Client: My target is a bacterial DUF2958 domain-containing protein: MDDLIPISLRDSIPTLYQTEDTKDPLCHIKLFTPDSNWTWYVIELFKEDMDTCYGYVQGLENELGYFSLKELRTVKGFLGLAVERDVLFQPTPLSQIRKKYE

The starting design is a 92-residue minibinder: RDQKERYLAQLRRALRAAERALDRQSKRAPEYMSRVMARVLKGLGAGAEADALARETEGLAREVDAVEKPSKDLMRRQMALIKRVIRLVESQ

This is the structural model for those sequences.
Amino acid sequence: MDDLIPISLRDSIPTLYQTEDTKDPLCHIKLFTPDSNWTWYVIELFKEDMDTCYGYVQGLENELGYFSLKELRTVKGFLGLAVERDVLFQPTPLSQIRKKYE
Amino acid sequence: RDQKERYLAQLRRALRAAERALDRQSKRAPEYMSRVMARVLKGLGAGAEADALARETEGLAREVDAVEKPSKDLMRRQMALIKRVIRLVESQ
Repeated sequence: MDDLIPISLRDSIPTLYQTEDTKDPLCHIKLFTPDSNWTWYVIELFKEDMDTCYGYVQGLENELGYFSLKELRTVKGFLGLAVERDVLFQPTPLSQIRKKYE
Repeated sequence: RDQKERYLAQLRRALRAAERALDRQSKRAPEYMSRVMARVLKGLGAGAEADALARETEGLAREVDAVEKPSKDLMRRQMALIKRVIRLVESQ
């Protein structure tokens, strides 16, 4: 089973609501379907359940929202490929992510 | 059928996020609840109950927008509203 957010990265990610007063929070993790156009950028990870995330979701609509890592592990794209972590992704301000996909 | 389950998942995630934010009096969770409810109610289409809930959703969204920090009462009212939307979807 793939580890969508490796243990080594979890301490560096803010917990849920920690960045609510930050105008331009960092996206720490990029998760994506290799065979479709869905992408999840993780801004916050709730440390009490290690499952609930807040972030920027690109799919049918591009919006900030909440998602579950457990649910993402069940997602498959057009060819049946699972969600993957972009291992080359570096923490990037949300504003730069939004500009890239406008 | 699959759309019903997608609506319920979104609504339930929004409710859980709001429950975790209640003591913070943050606009982030109630604004998200408003967006999800509006999306779901629009997707259900016309109907007296759906239309009434949509009007209530718009009204509470305006109340949230009008304040810097929503009161716990306002947040609880919105959580009660999303629970009613969940029940409507479950009945479909």

Where do they meet?

Consultant: The binder's first helix lies against target Leu16, Tyr17, Phe46, Tyr66 and Phe67. Its second helix shares the two tyrosines and presents arginines to target Glu44, Glu61 and Glu63. All structures and binding outcomes here are computer predictions, not measurements. Each design is compared with the best so far, called the reference.

Client: What does arginine 20 to isoleucine do in the first helix?

Consultant: It is predicted to boost binding greatly and gives us a new reference. Arg20 touches target Leu16 and Phe46, with a salt bridge to Asp49 and a hydrogen bond to Thr52. Ile20 nestles among target Leu16, Tyr17, Phe46 and Thr52, while binder Arg16 takes over the salt bridge. A branched hydrocarbon probably suits this largely nonpolar patch better.

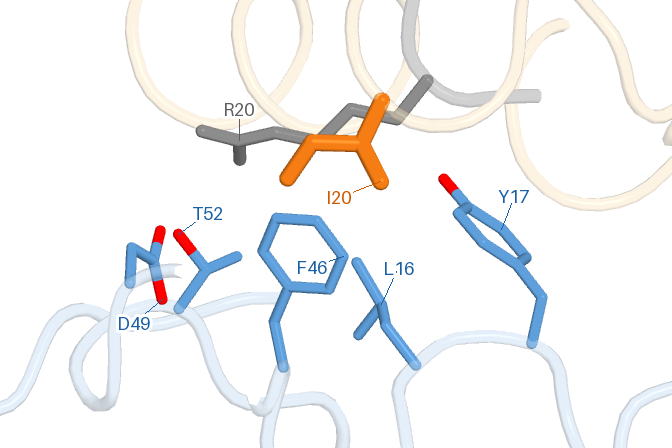
Arginine 20 (gray) to isoleucine (orange), with target Leu16, Tyr17, Phe46, Asp49 and Thr52 in blue. Only one of the repeated predictions is pictured each time, with dashes for its possible hydrogen bonds; a bond that most other predictions lack is treated as absent in the text.

Client: And alanine 29 to valine, in the second helix?

Consultant: The calculation strongly disfavors it. Ala29 rests on target Tyr17, and valine also reaches Tyr66, but binder Ser26 and Lys27 lose their respective contacts with target Tyr17 and Glu20. The extra bulk may displace those neighbors.

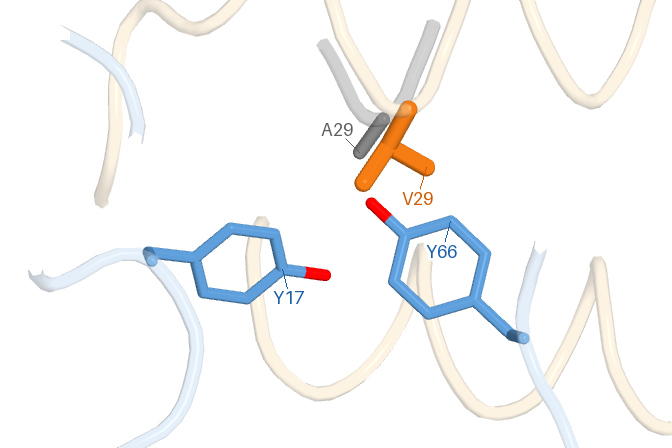
Alanine 29 to valine, beside target Tyr17 and Tyr66.

Client: What about alanine 21 to glycine?

Consultant: Predicted binding is essentially unchanged, so the reference stays. Ala21, in the first helix, lies against target Tyr17, which glycine only grazes. That methyl group seems dispensable.

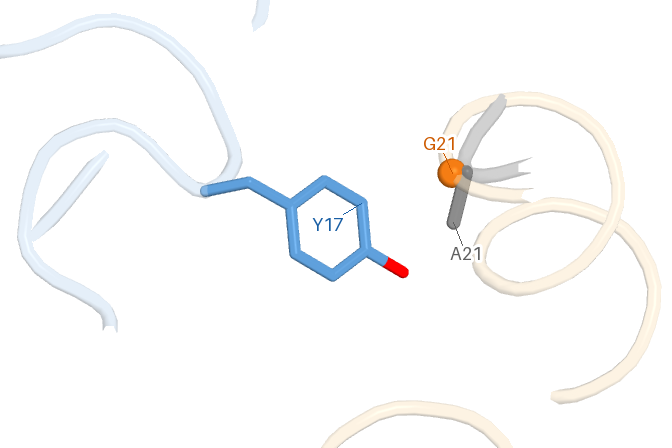
Alanine 21 to glycine, near target Tyr17.

Client: Arginine 39 to lysine, farther along the second helix?

Consultant: The calculation has no real preference, and arginine stays. Both form salt bridges with target Glu61 and Glu63, suggesting that either positive side chain serves.

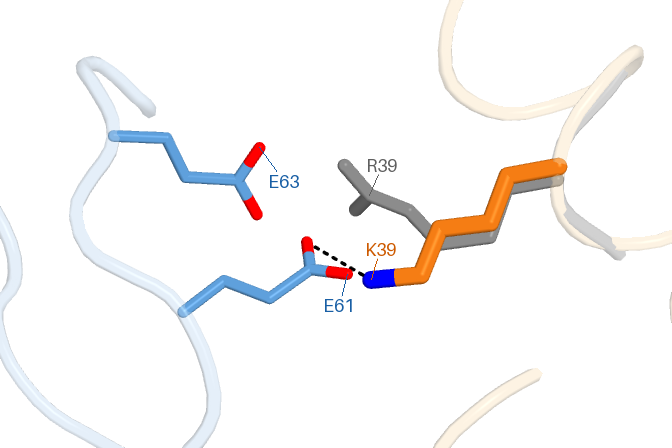
Arginine 39 to lysine, with target Glu61 and Glu63.

Client: How does arginine 13 to threonine fare?

Consultant: It is favored by the calculation and carried forward. In the first helix, Arg13 pairs with target Glu71 and hydrogen-bonds to the Tyr66 backbone. Threonine gives up both bonds, keeps contact with target Phe67 and settles against Tyr66. Binder Tyr32 now bonds to that backbone, and binder Arg24 pairs with target Glu20, so the shorter side chain may let both helices seat better.

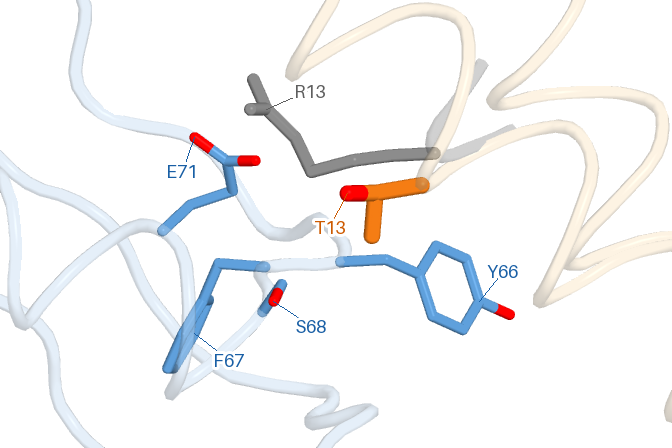
Arginine 13 to threonine, with target Tyr66, Phe67 and Glu71.

Client: What happens with arginine 28 to valine?

Consultant: It is predicted to diminish binding sharply. Arg28, in the second helix, lies against target Tyr17 and Tyr54, forms a salt bridge with Glu44 and hydrogen-bonds to Tyr66. Valine offers only nonpolar contact with target Tyr54 and Tyr66, and apparently lacks the reach and charge for this spot.

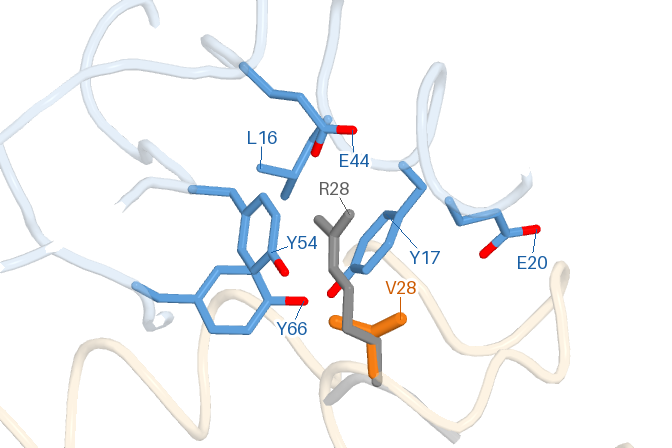
Arginine 28 to valine, among target Tyr17, Glu44, Tyr54 and Tyr66.

Client: Suppose a design combines arginine 16 to leucine with arginine 28 to tyrosine?

Consultant: That pair is heavily disfavored by the calculation. The salt bridges to target Asp49 and Glu44 both disappear. The leucine hardly reaches target Asp49 and Thr52, and the tyrosine merely brushes Tyr66. Either replacement could contribute.

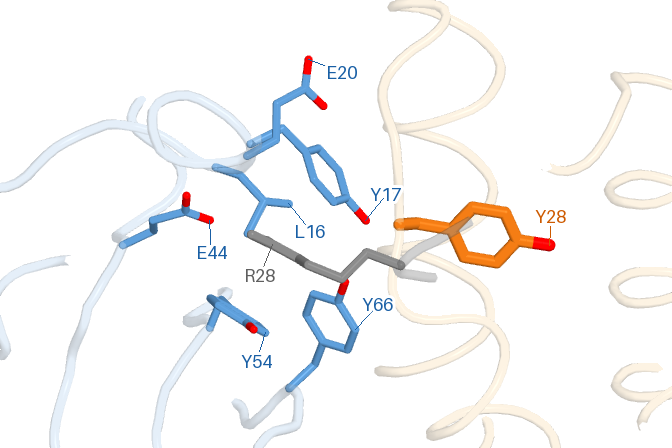
Arginine 28 to tyrosine, with target Glu44, Tyr54 and Tyr66.

Client: And arginine 28 to leucine with arginine 35 to tyrosine?

Consultant: Together they are predicted to diminish binding greatly. Leu28 contacts only target Tyr66. Tyr35 leans on target Glu63, where arginine makes a salt bridge alongside a hydrogen bond to the Leu64 backbone. Losing two charged anchors on the second helix is a plausible cause.

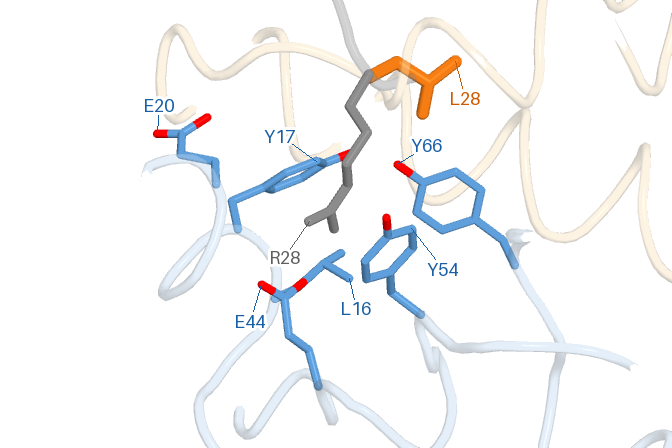
Arginine 28 to leucine, with target Tyr17, Glu44 and Tyr66.

Client: What about isoleucine 20 to serine?

Consultant: The calculation disfavors it. Of isoleucine's four target partners, serine retains only Phe46. A small polar group probably leaves the nonpolar patch poorly covered.

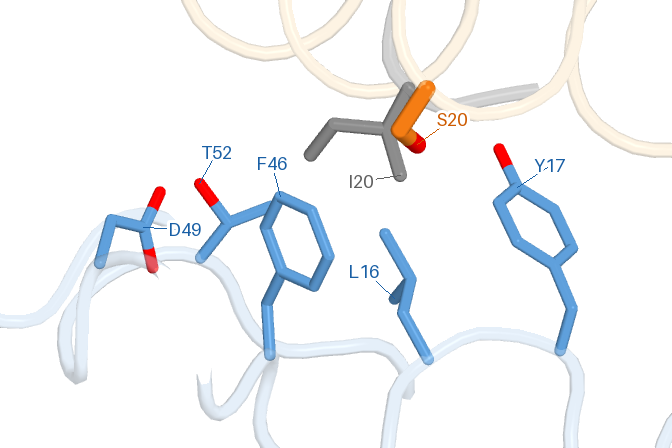
Isoleucine 20 to serine, near target Leu16, Tyr17, Phe46 and Thr52.

Client: How about alanine 21 to glycine together with proline 30 to alanine?

Consultant: This design is predicted to boost binding and becomes the reference. Gly21 nearly loses touch with target Tyr17, and neither residue at binder position 30 has a lasting target contact. However, binder Ser26 and Ala29 gain contact with target Tyr17, and the Arg28 backbone bonds to target Glu20. Removing proline may let the start of the second helix adjust, but that replacement never appears alone, so credit stays with the pair.

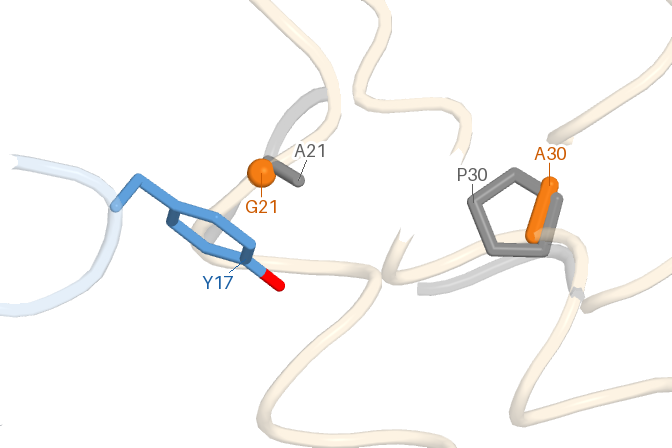
Alanine 21 to glycine and proline 30 to alanine, with target Tyr17.

Client: Isoleucine 82 to leucine, in the fourth helix?

Consultant: Predicted binding holds level, and the reference stands. Neither side chain steadily engages the target.

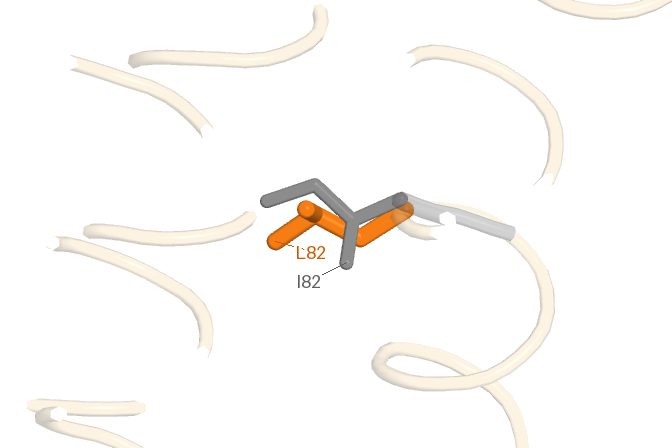
Isoleucine 82 to leucine, with no target residue close enough to show.

Client: What comes of isoleucine 20 to valine plus alanine 29 to phenylalanine?

Consultant: They are strongly disfavored by the calculation. Val20 keeps target Tyr17 and Phe46 but loses Leu16 and Thr52. Phe29 adds contact with target Tyr66, while binder Arg28 loses its packing there and Tyr32 its hydrogen bond. Underfilling one site and crowding the other may both matter.

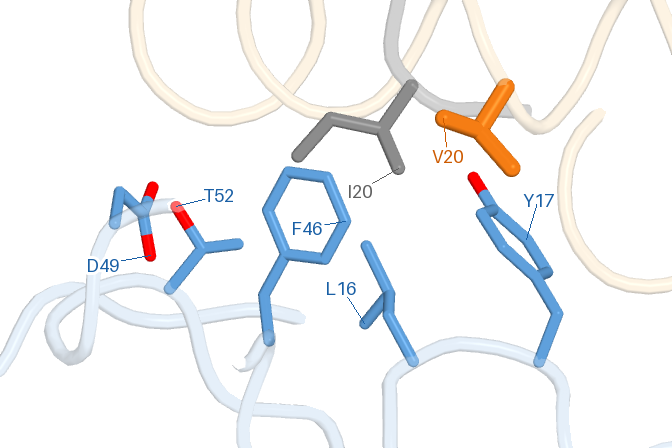
Isoleucine 20 to valine, with target Leu16, Tyr17, Phe46 and Thr52.

Client: And alanine 9 to arginine with alanine 29 to lysine?

Consultant: The combination is predicted to diminish binding severely. Arg9, in the first helix, touches target Glu71 as alanine does. Lys29 extends to target Tyr66, while binder Tyr32 loses its hydrogen bond and Ile20 parts from target Tyr17. Crowding at position 29 would fit the valine result there, though this pair cannot prove it.

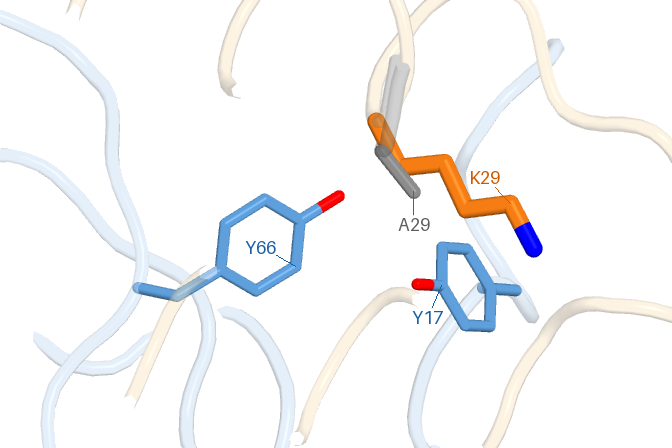
Alanine 29 to lysine, beside target Tyr17 and Tyr66.

Client: What does arginine 24 to lysine do, late in the first helix?

Consultant: It makes little difference to predicted binding and is not kept. Lysine preserves the contact with target Tyr17 and the salt bridge to Glu20. It adds a hydrogen bond to the target's Tyr17 backbone, while binder Tyr32 loses its own to target Tyr66.

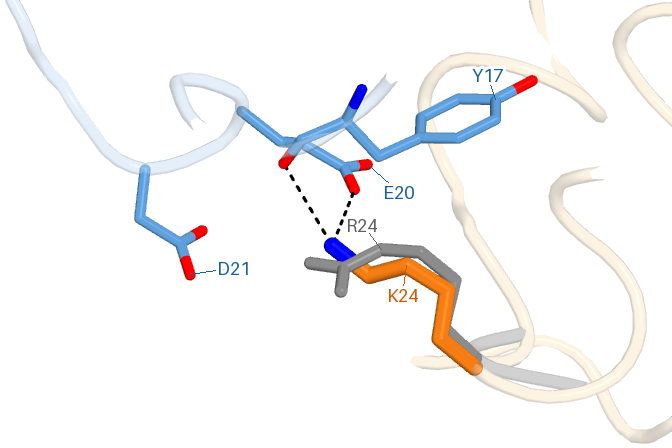
Arginine 24 to lysine, near target Tyr17, Glu20 and Asp21.

Client: Threonine 13 to valine with tyrosine 32 to serine?

Consultant: The calculation rates this about equal to the reference, which stays. Val13 keeps target Tyr66 and Phe67 and adds Ser68. Ser32 still touches target Tyr66 but loses the hydrogen bond and the Gly65 contact, and binder Arg35 loses both its polar links. The contacts don't explain why this costs so little.

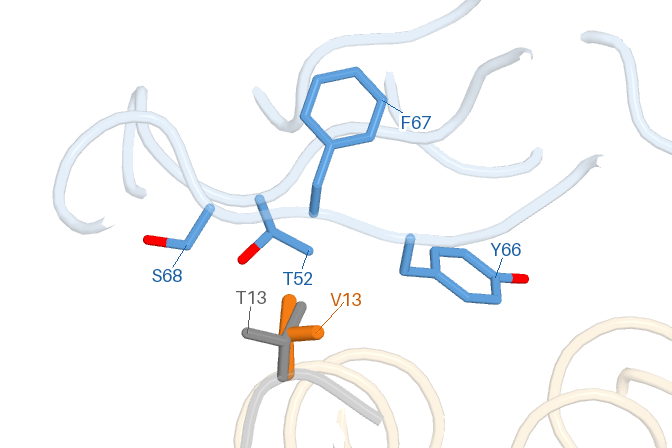
Threonine 13 to valine, with target Tyr66, Phe67 and Ser68.

Client: How about alanine 9 to threonine and arginine 16 to lysine?

Consultant: Predicted binding scarcely moves, so neither is carried forward. Thr9 maintains the contact with target Glu71, while Lys16 only skims target Asp49 and Thr52. Arginine's salt bridge there appears not to be essential.

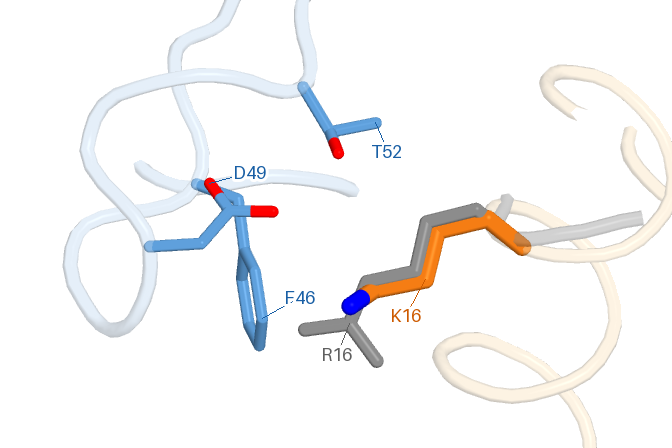
Arginine 16 to lysine, near target Phe46, Asp49 and Thr52.

Client: What happens with alanine 17 to tryptophan, in the first helix?

Consultant: It is predicted to diminish binding steeply. Tryptophan keeps alanine's backbone hydrogen bond to target Tyr17 and contact with Tyr66, and adds Leu16, Phe46 and Thr52. Yet binder Ala9, Thr13 and Ile20 lose target Glu71, Phe67 and Leu16, respectively. The large ring probably competes with Ile20 for space and shifts the helix.

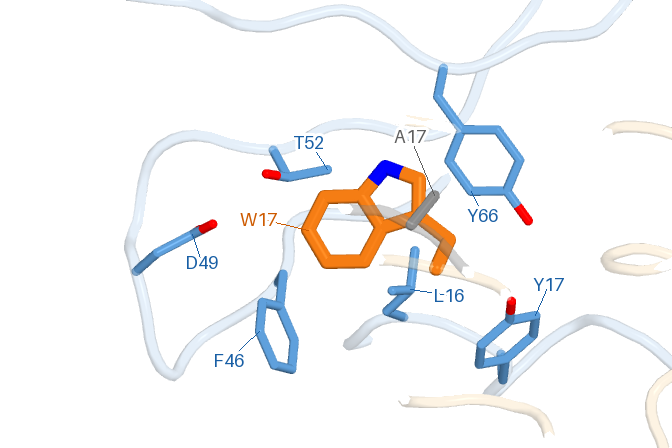
Alanine 17 to tryptophan, among target Leu16, Tyr17, Phe46, Thr52 and Tyr66.

Client: And arginine 28 to valine with arginine 35 to glutamine?

Consultant: The calculation disfavors this by a wide margin. Arg28's network shrinks to contact with target Tyr66, and Gln35 lets go of target Glu63 and Leu64. Val28 alone is strongly disfavored in an earlier design, so it may account for much of the loss.

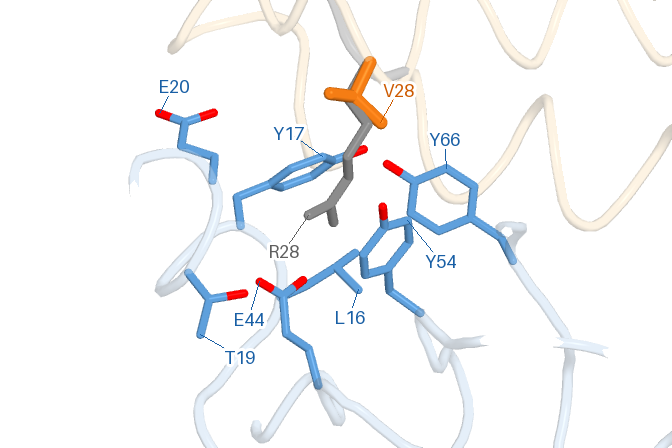
Arginine 28 to valine, with target Glu20, Glu44, Tyr54 and Tyr66.

Client: What about alanine 9 to arginine with arginine 28 to leucine?

Consultant: These replacements are predicted to diminish binding greatly. Arg9 still meets target Glu71, but Leu28 touches only target Glu20, giving up Glu44 and the tyrosines. Losing Arg28 is the likelier cause, since every design lacking it fares far worse.

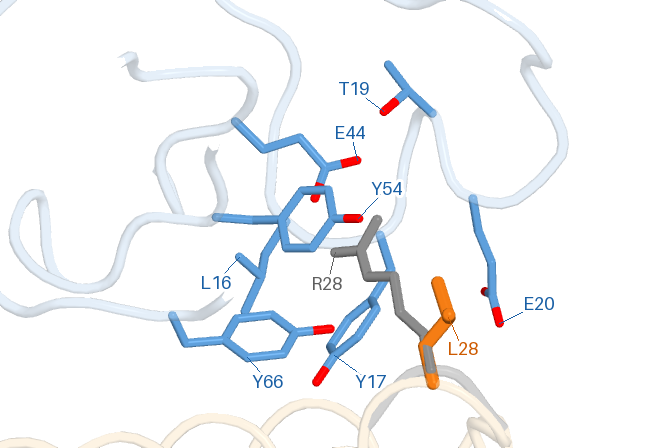
Arginine 28 to leucine, near target Tyr17, Glu20, Glu44 and Tyr66.

Client: Which design comes out best overall?

Consultant: The one combining arginine 13 to threonine, arginine 20 to isoleucine, alanine 21 to glycine and proline 30 to alanine. The calculation strongly favors it over the start, and its interface is predicted with confidence. Its sequence is: RDQKERYLAQLRTALRAAEIGLDRQSKRAAEYMSRVMARVLKGLGAGAEADALARETEGLAREVDAVEKPSKDLMRRQMALIKRVIRLVESQ

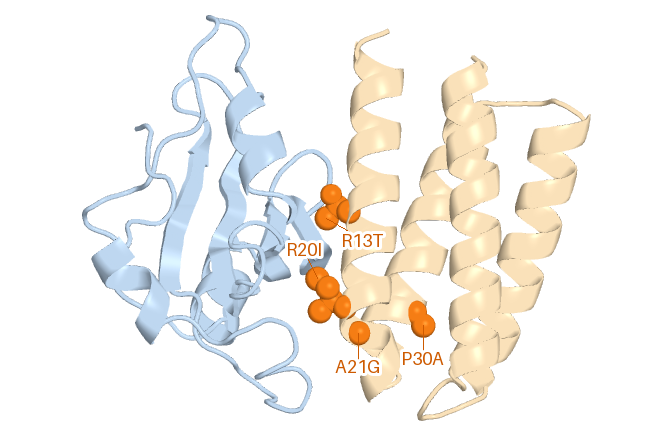
The final complex, with the target pale blue, the binder pale orange and side chains that differ from the start as orange spheres.

Client: So what does this target want from a binder?

Consultant: The predictions favor two main anchors. One is a branched nonpolar side chain at position 20, with isoleucine covering target Leu16, Tyr17, Phe46 and Thr52. The other is Arg28, reaching among the target's tyrosines to Glu44. Around them, the predictions favor small residues at binder positions 17 and 29, a compact one such as threonine at 13, and Gly21 paired with Ala30. Binder positions 24 and 39 face glutamates and accept arginine or lysine.

The choices to avoid, on these predictions, are arginine or serine at 20, uncharged replacements for Arg28, and bulk at 17 or 29, where a larger side chain gains contacts of its own while its neighbors lose theirs.